Student: The target is a DinB family protein from Paenibacillus, and the binder is a 90-residue minibinder.
Target sequence: MLKVDVNERLSQTVMEIRQLLGQYELELGRYSAEQLTAVPIVGSWSIGQVYNHLIDATLRLHLRAIDQCAAAEETTGGAKTEGGEVIYRAGAFPPIKIKVPDSAGYTPLQPTDRQQLIDGLHQVSFELDAAQRTAAGSDPQSKVEHPGLGWLNAEEWLQLVKMHFNHHLRQKAELDAALGMSAI
Starting binder sequence: MSKEEKKEILEELREELDELKEEFIESMNEAIKKGNPKDYLELLKKAVAAYMDKVEKLIDDADDDDLKKAVKDRKIDVEAIIFVIDTFKD
Every structure here, and every verdict on binding, comes from computer prediction and not from experiment. The first mutant carries four substitutions in the binder: lysine 21 to tyrosine, proline 37 to methionine, isoleucine 82 to methionine and valine 84 to asparagine. How does it compare with the parent, the starting design?

Tutor: It is predicted to be strongly harmful, so the parent stays. In the parent, the binder's Ile82 and Val84 sit on helix 3, where Ile82 packs against the target's Tyr106 and Val84 against the target's His146 and Pro147. Pro37, in the loop between helices 1 and 2, only grazes the target's Lys97 and Ile98, and Lys21 on helix 1 has no steady contact. For the mutant, the calculation settles on no reliable binding pose, so there are no new contacts to read. Asparagine is polar where valine was greasy, which may hurt beside Pro147, but four changes arrive together and none can be singled out.

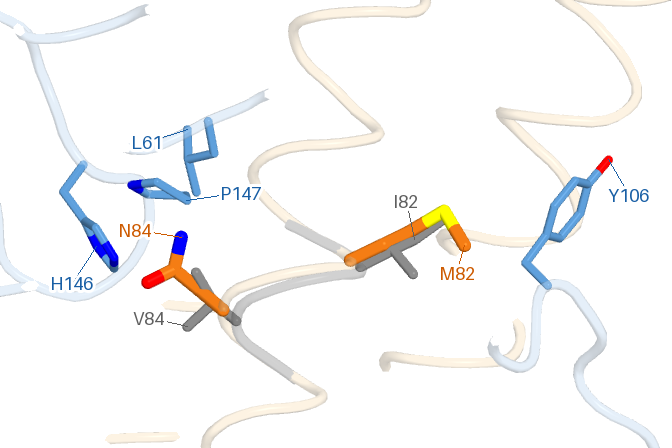
Valine 84 to asparagine and isoleucine 82 to methionine on the binder, laid onto the earlier design's pose, with the old side chains gray, the new ones orange and the target's Leu61, Tyr106, His146 and Pro147 blue. In every panel, a dashed line is a polar contact in that particular model; the text follows the consensus of the predictions, so the two can differ.

Student: Next is a single substitution on the same parent: glutamate 42 to lysine, on the binder's helix 2.

Tutor: The calculation disfavors it heavily, and the parent is unchanged. Glu42 packs on the target's Lys99 and Pro101. Lys42 keeps Pro101 but loses Lys99, and a likely reason is charge: the substitution puts a positive side chain where a negative one had lain against a lysine. Other contacts shift too. The binder's Lys89 gains a salt bridge with the target's Asp102 but no longer packs on Val100, while Lys45 loses Ala104 and Asp53 loses its packing on Tyr106.

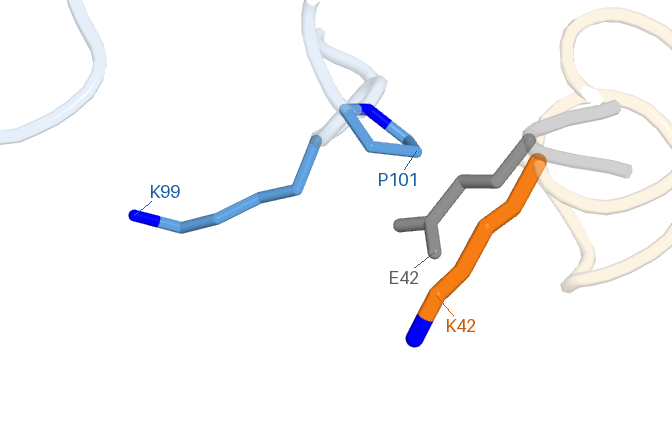
Glutamate 42 to lysine on the binder, with the target's Lys99 and Pro101.

Student: Now lysine 21 to tyrosine by itself, on helix 1, still against the starting design.

Tutor: The modelled interface deteriorates badly, and the substitution is not kept. Lys21 makes no steady contact in the parent, so no obvious partner is being given up. With Tyr21, the prediction finds no dependable pose, and the contacts therefore cannot say why.

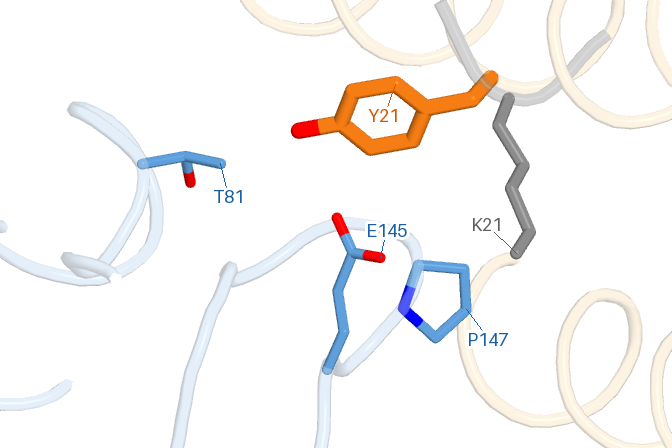
Lysine 21 to tyrosine on the binder, laid onto the earlier design's pose, with the target's Thr81, Glu145 and Pro147.

Student: The next mutant combines leucine 41 to valine, phenylalanine 83 to leucine, isoleucine 85 to serine and aspartate 90 to methionine.

Tutor: This set is predicted to be very harmful, and the parent holds. Three of the four residues have clear roles in it. On helix 2, Leu41 packs on the target's Ile98. On helix 3, Phe83 lies against Asp56, Ala57, Arg60 and Leu61 of the target. At the binder's end, Asp90 packs on the target's Lys97, forms a salt bridge with it and pairs backbone to backbone with Ile98, although it also lies near the like-charged Glu174. Ile85 only brushes Val100. No trustworthy pose emerges for the mutant. Methionine cannot form a salt bridge with Lys97, which may contribute, but the blame cannot be divided among the four.

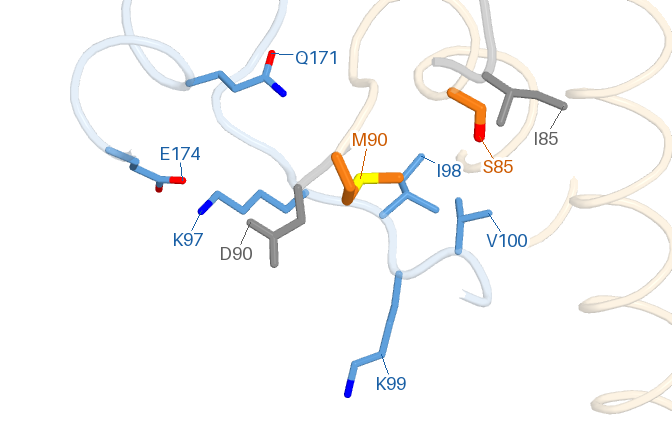
Aspartate 90 to methionine and isoleucine 85 to serine on the binder, with the target's Lys97, Ile98, Lys99, Val100, Gln171 and Glu174.

Student: What about gentler swaps: leucine 41 to isoleucine, glutamate 42 to asparagine, methionine 52 to leucine and glutamate 79 to aspartate?

Tutor: Mild as they look, the calculation disfavors them strongly as a group, and the parent remains. Leu41 and Glu42 hold the places already described, Met52 on helix 2 packs on the target's Tyr106, and Glu79 on helix 3 forms a salt bridge with the target's Arg60. The mutant again lacks a credible pose. Asparagine gives up the negative charge that Glu42 holds near Lys99, which could matter, yet this mutant cannot separate that from the other three changes.

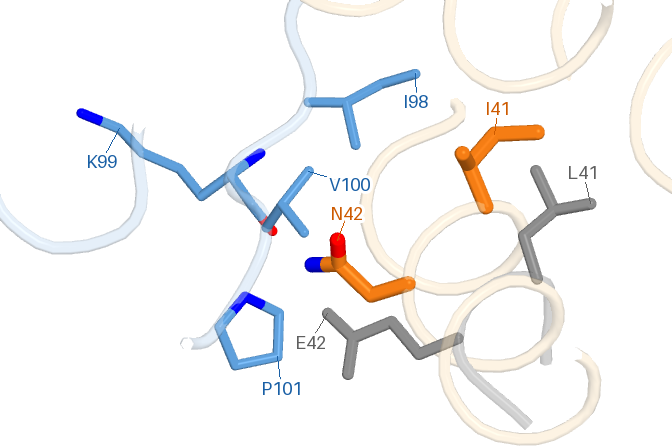
Glutamate 42 to asparagine and leucine 41 to isoleucine on the binder, with the target's Ile98, Lys99, Val100 and Pro101.

Student: Here is another single substitution on the starting design: isoleucine 25 to lysine, on helix 1.

Tutor: This one is predicted to be helpful, by a plain margin, and it becomes the new parent. Ile25 packs on the target's Thr81. Lys25 keeps that contact and adds a salt bridge with the target's Glu145. The likely reason is that a positive charge suits this spot beside an acidic residue better than a purely greasy side chain does.

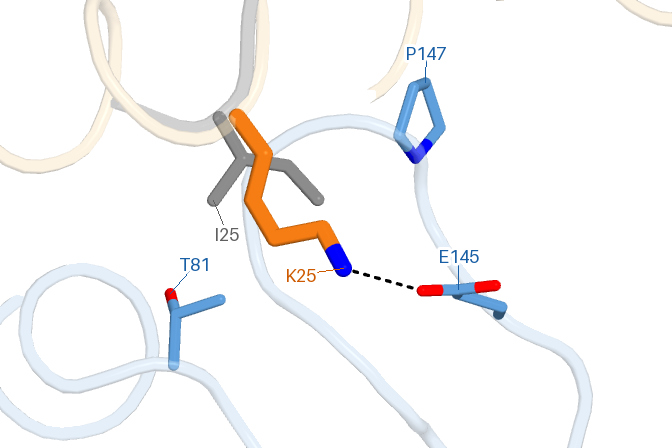
Isoleucine 25 to lysine on the binder, with the target's Thr81, Glu145 and Pro147.

Student: So Lys25 is now in the parent. On top of it comes alanine 80 to serine, on helix 3.

Tutor: The modelled interface gets worse, though not drastically, and Ala80 stays. Alanine and serine both pack on the target's Leu61, so the local contact looks intact. Elsewhere, the binder's Glu56 gains a hydrogen bond to Tyr106, while Asp53 loses its backbone hydrogen bond to Tyr106 and Asp90 loses its salt bridge with Lys97. Serine's polar hydroxyl may be less at home beside a leucine, but the contacts do not prove it.

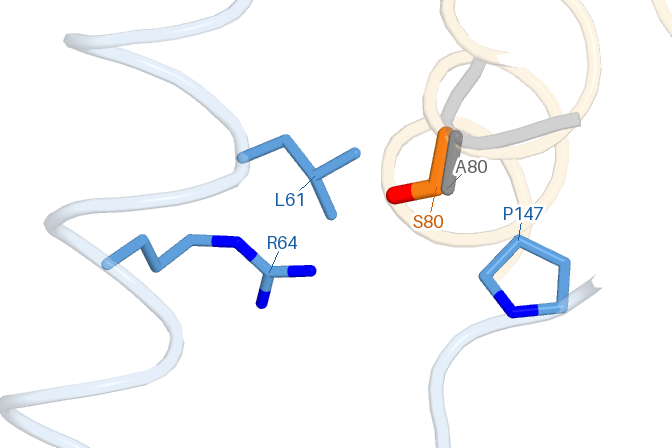
Alanine 80 to serine on the binder, with the target's Leu61, Arg64 and Pro147.

Student: Then a group of four: glycine 35 to methionine, leucine 41 to phenylalanine, methionine 52 to glutamine and isoleucine 82 to threonine.

Tutor: The group is strongly disfavored by the calculation, and nothing is carried forward. In the parent, Gly35 in the loop after helix 1 lightly touches the target's Ile96, Leu41 packs on Ile98, and Met52 and Ile82 both pack on Tyr106. No firm pose is found for the mutant. Two greasy neighbors of Tyr106 become polar at once, a plausible cost, but the two larger side chains at 35 and 41 could be just as responsible.

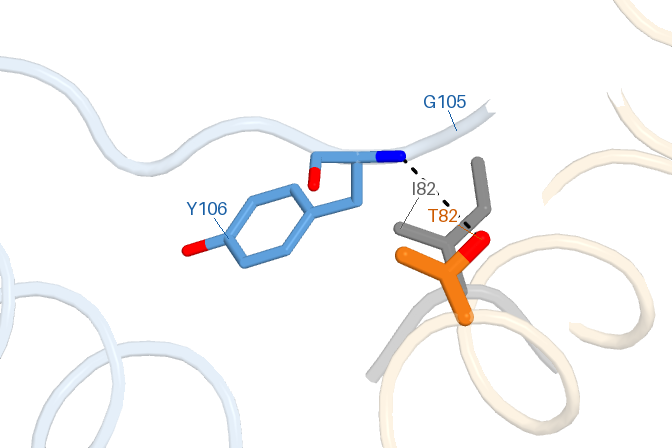
Isoleucine 82 to threonine on the binder, with the target's Gly105 and Tyr106.

Student: Lysine 21 to tyrosine returns, this time on the parent that carries Lys25. Does the new background change the answer?

Tutor: It is still predicted to be harmful, though less severely than on the starting design, and Lys21 stays. This time there is a pose to examine. Tyr21 packs on the target's Glu145 and Pro147, where Lys21 had no steady contact. The binder's Ala31 also gains Ile98, and Asp73 gains a salt bridge with Arg64. Against that, Ile32 loses Ile87, Lys33 loses its packing on Glu82, Leu41 loses Ile98, and the binder's Glu22 now lies near the like-charged Glu145. The new contacts probably do not repay those losses.

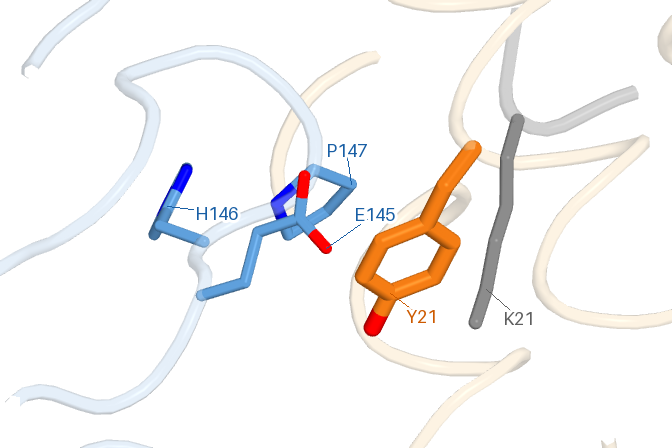
Lysine 21 to tyrosine on the binder carrying Lys25, with the target's Glu145, His146 and Pro147.

Student: And methionine 28 to isoleucine, also on helix 1?

Tutor: Harmless, by the prediction: the mutant comes out about level with the parent, which is therefore kept. Both side chains are greasy, and both pack on the target's Gly148, which fits the lack of change. A few contacts appear elsewhere, with the binder's Asn29 bonding to the backbone of Gly148 and Glu56 reaching Tyr106, but they bring no predicted gain.

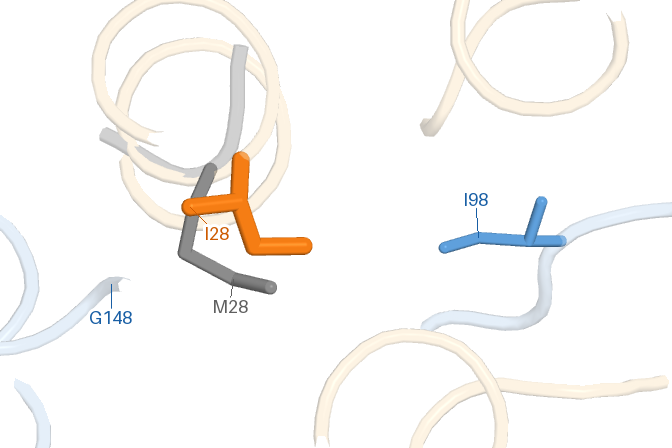
Methionine 28 to isoleucine on the binder, with the target's Ile98 and Gly148.

Student: The next mutant has asparagine 29 to aspartate, lysine 38 to aspartate, aspartate 73 to tyrosine and isoleucine 76 to asparagine.

Tutor: The calculation favors this combination, again by a plain margin, and all four substitutions join the parent. On helix 1, Asn29 bonds to the backbone of the target's Gly83. Asp29 keeps that bond, adds hydrogen bonds to Thr81 and to the backbone of Glu82, and packs on Thr81, despite lying close to Glu82's like charge. On helix 3, Ile76 barely meets the target's Arg64, whereas Asn76 hydrogen-bonds to it. Positions 38, in the loop, and 73, on helix 3, have no steady target contact before or after. The added polar bonds at 29 and 76 are a reasonable explanation, but the four were never tested apart.

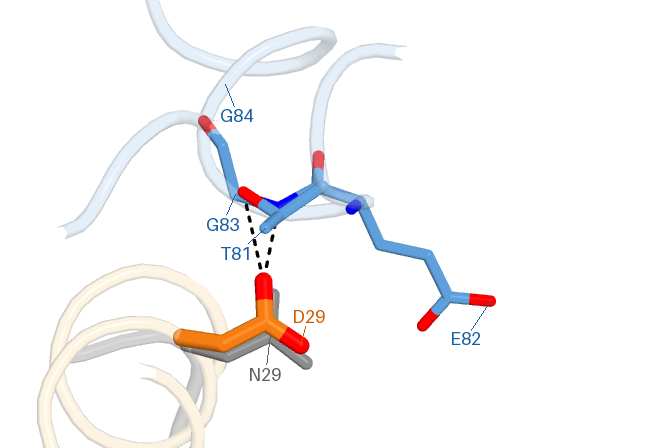
Asparagine 29 to aspartate on the binder, with the target's Thr81, Glu82, Gly83 and Gly84.

Student: With those four in the parent, lysine 21 to tyrosine is tried once more.

Tutor: The verdict is severe: strongly harmful in the prediction, so the parent keeps Lys21. Tyr21 once more packs on the target's Glu145 and Pro147. The binder's Lys46 picks up Pro101, but both Lys45 and Lys46 lose Ala104, and Asn76 loses its hydrogen bond to Arg64. As before, local contact seems to come at the expense of contacts elsewhere, although these few losses hardly account for so large a drop.

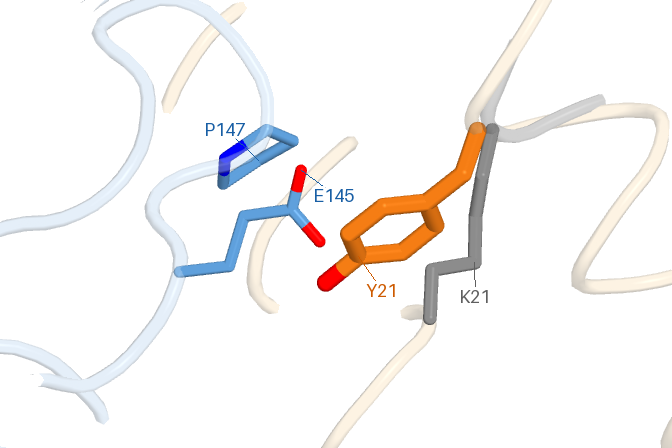
Lysine 21 to tyrosine on the binder carrying Lys25 and Asp29, with the target's Glu145 and Pro147.

Student: Next come glutamate 56 to alanine, isoleucine 81 to leucine, phenylalanine 83 to histidine and phenylalanine 88 to tyrosine.

Tutor: Together they are predicted to be very damaging, and none is adopted. In the parent, Glu56 on helix 2 hydrogen-bonds to the target's Tyr106. On helix 3, Ile81 packs on Pro147, Phe83 covers Asp56, Ala57, Arg60 and Leu61, and Phe88 packs on Phe93, Ile96, Ile98 and His167 while its backbone pairs with that of Ile98. The mutant yields no convincing pose. Alanine cannot make Glu56's side-chain bond, and histidine is more polar than phenylalanine; either could hurt, but the test does not separate them.

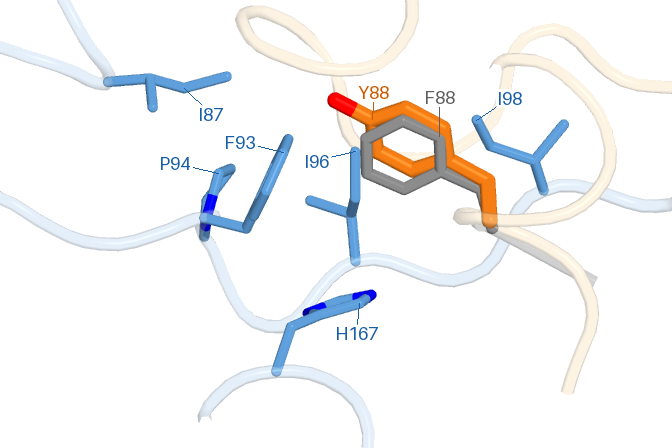
Phenylalanine 88 to tyrosine on the binder, with the target's Ile87, Phe93, Pro94, Ile96, Ile98 and His167.

Student: How about phenylalanine 24 to isoleucine, lysine 25 to glutamine, lysine 46 to arginine and lysine 89 to glycine?

Tutor: The modelled interface deteriorates sharply, and the parent stands. Here the contacts can be followed. On helix 1, Ile24 only skims the target's Pro147, where Phe24 packs firmly. Gln25 still touches Thr81 and hydrogen-bonds to Glu145 and to the backbone of Pro147, but the salt bridge is gone. On helix 2, Arg46 loses Ala104. At the binder's end, Gly89 loses the bonds that Lys89 makes to the backbone of Gly43 and Val100, along with its packing on Trp45. Glycine has no side chain to replace them, which is probably part of the cost, though not provably the main part.

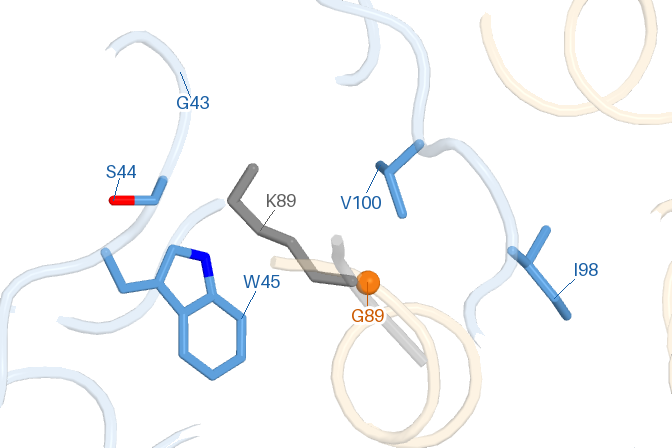
Lysine 89 to glycine on the binder, with the target's Gly43, Ser44, Trp45, Ile98 and Val100.

Student: The last mutant has phenylalanine 24 to isoleucine, lysine 33 to glutamine, isoleucine 82 to threonine and phenylalanine 83 to leucine.

Tutor: It is heavily disfavored by the calculation, and the parent is retained. Ile24 still packs on the target's Pro147, and Thr82 still packs on Tyr106. Gln33, on helix 1, hydrogen-bonds to Glu82 but cannot keep Lys33's salt bridge. Leu83 touches only Ala57, whereas Phe83 also covers Asp56, Arg60 and Leu61. The smaller, non-aromatic side chain at 83 is a likely contributor, but the changes come as a set.

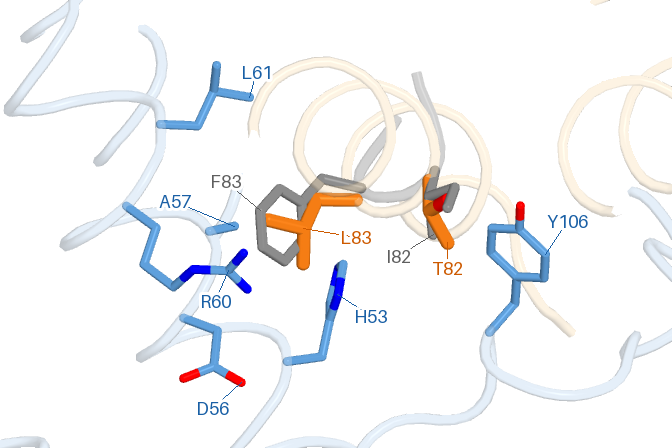
Phenylalanine 83 to leucine and isoleucine 82 to threonine on the binder, with the target's His53, Asp56, Ala57, Arg60, Leu61 and Tyr106.

Student: Which design stands at the end?

Tutor: The parent with Lys25, Asp29, Asp38, Tyr73 and Asn76 is the best of the series, and it is predicted to be far better than the starting design.
Final binder sequence: MSKEEKKEILEELREELDELKEEFKESMDEAIKKGNPDDYLELLKKAVAAYMDKVEKLIDDADDDDLKKAVKYRKNDVEAIIFVIDTFKD

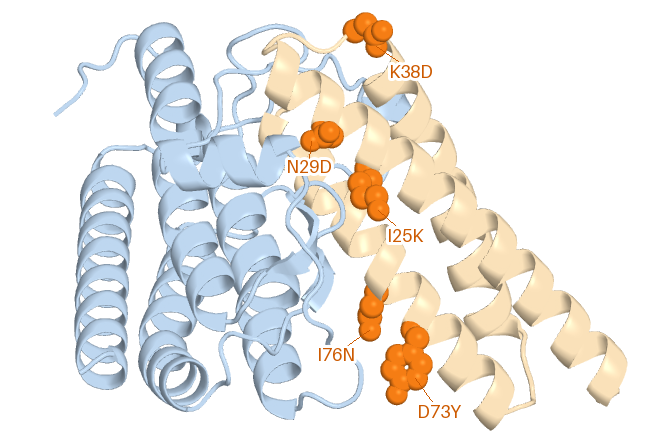
The whole final complex, with the target pale blue, the binder pale orange and the side chains that differ from the starting design as orange spheres.

Student: What, then, does this target want from a binder?

Tutor: The predictions favor matching each patch of the target in kind. Near the target's Thr81, Glu82 and Glu145, helix 1 does well with lysine at 25, the best-supported gain because it was tested alone, and with lysine at 33. Aspartate at 29 fits among the hydrogen-bonding groups there, but its benefit arrived with three other changes, as did that of asparagine at 76 beside Arg64. Position 28 seems to need only a greasy side chain, since methionine and isoleucine score alike.

On helix 3, the modelled interface rests on phenylalanines at 83 and 88, with small alanine at 80 favored over serine. Around the target's Tyr106, helix 2 offers Ala49, Met52, Asp53 and Glu56, joined by Ile82 from helix 3. At the binder's end, Lys89 and Asp90 hold the target's loops. Replacements at 52, 56, 82, 83, 88, 89 and 90 appeared only in losing groups, so keeping the original residues is the cautious choice, not a proven rule.

Two warnings are firmer, because each was tested alone. Avoid lysine at 42, next to the target's Lys99, and avoid tyrosine at 21, which is disfavored on all three parents even when it makes contacts of its own. A new contact is worth having only if the rest of the interface survives it.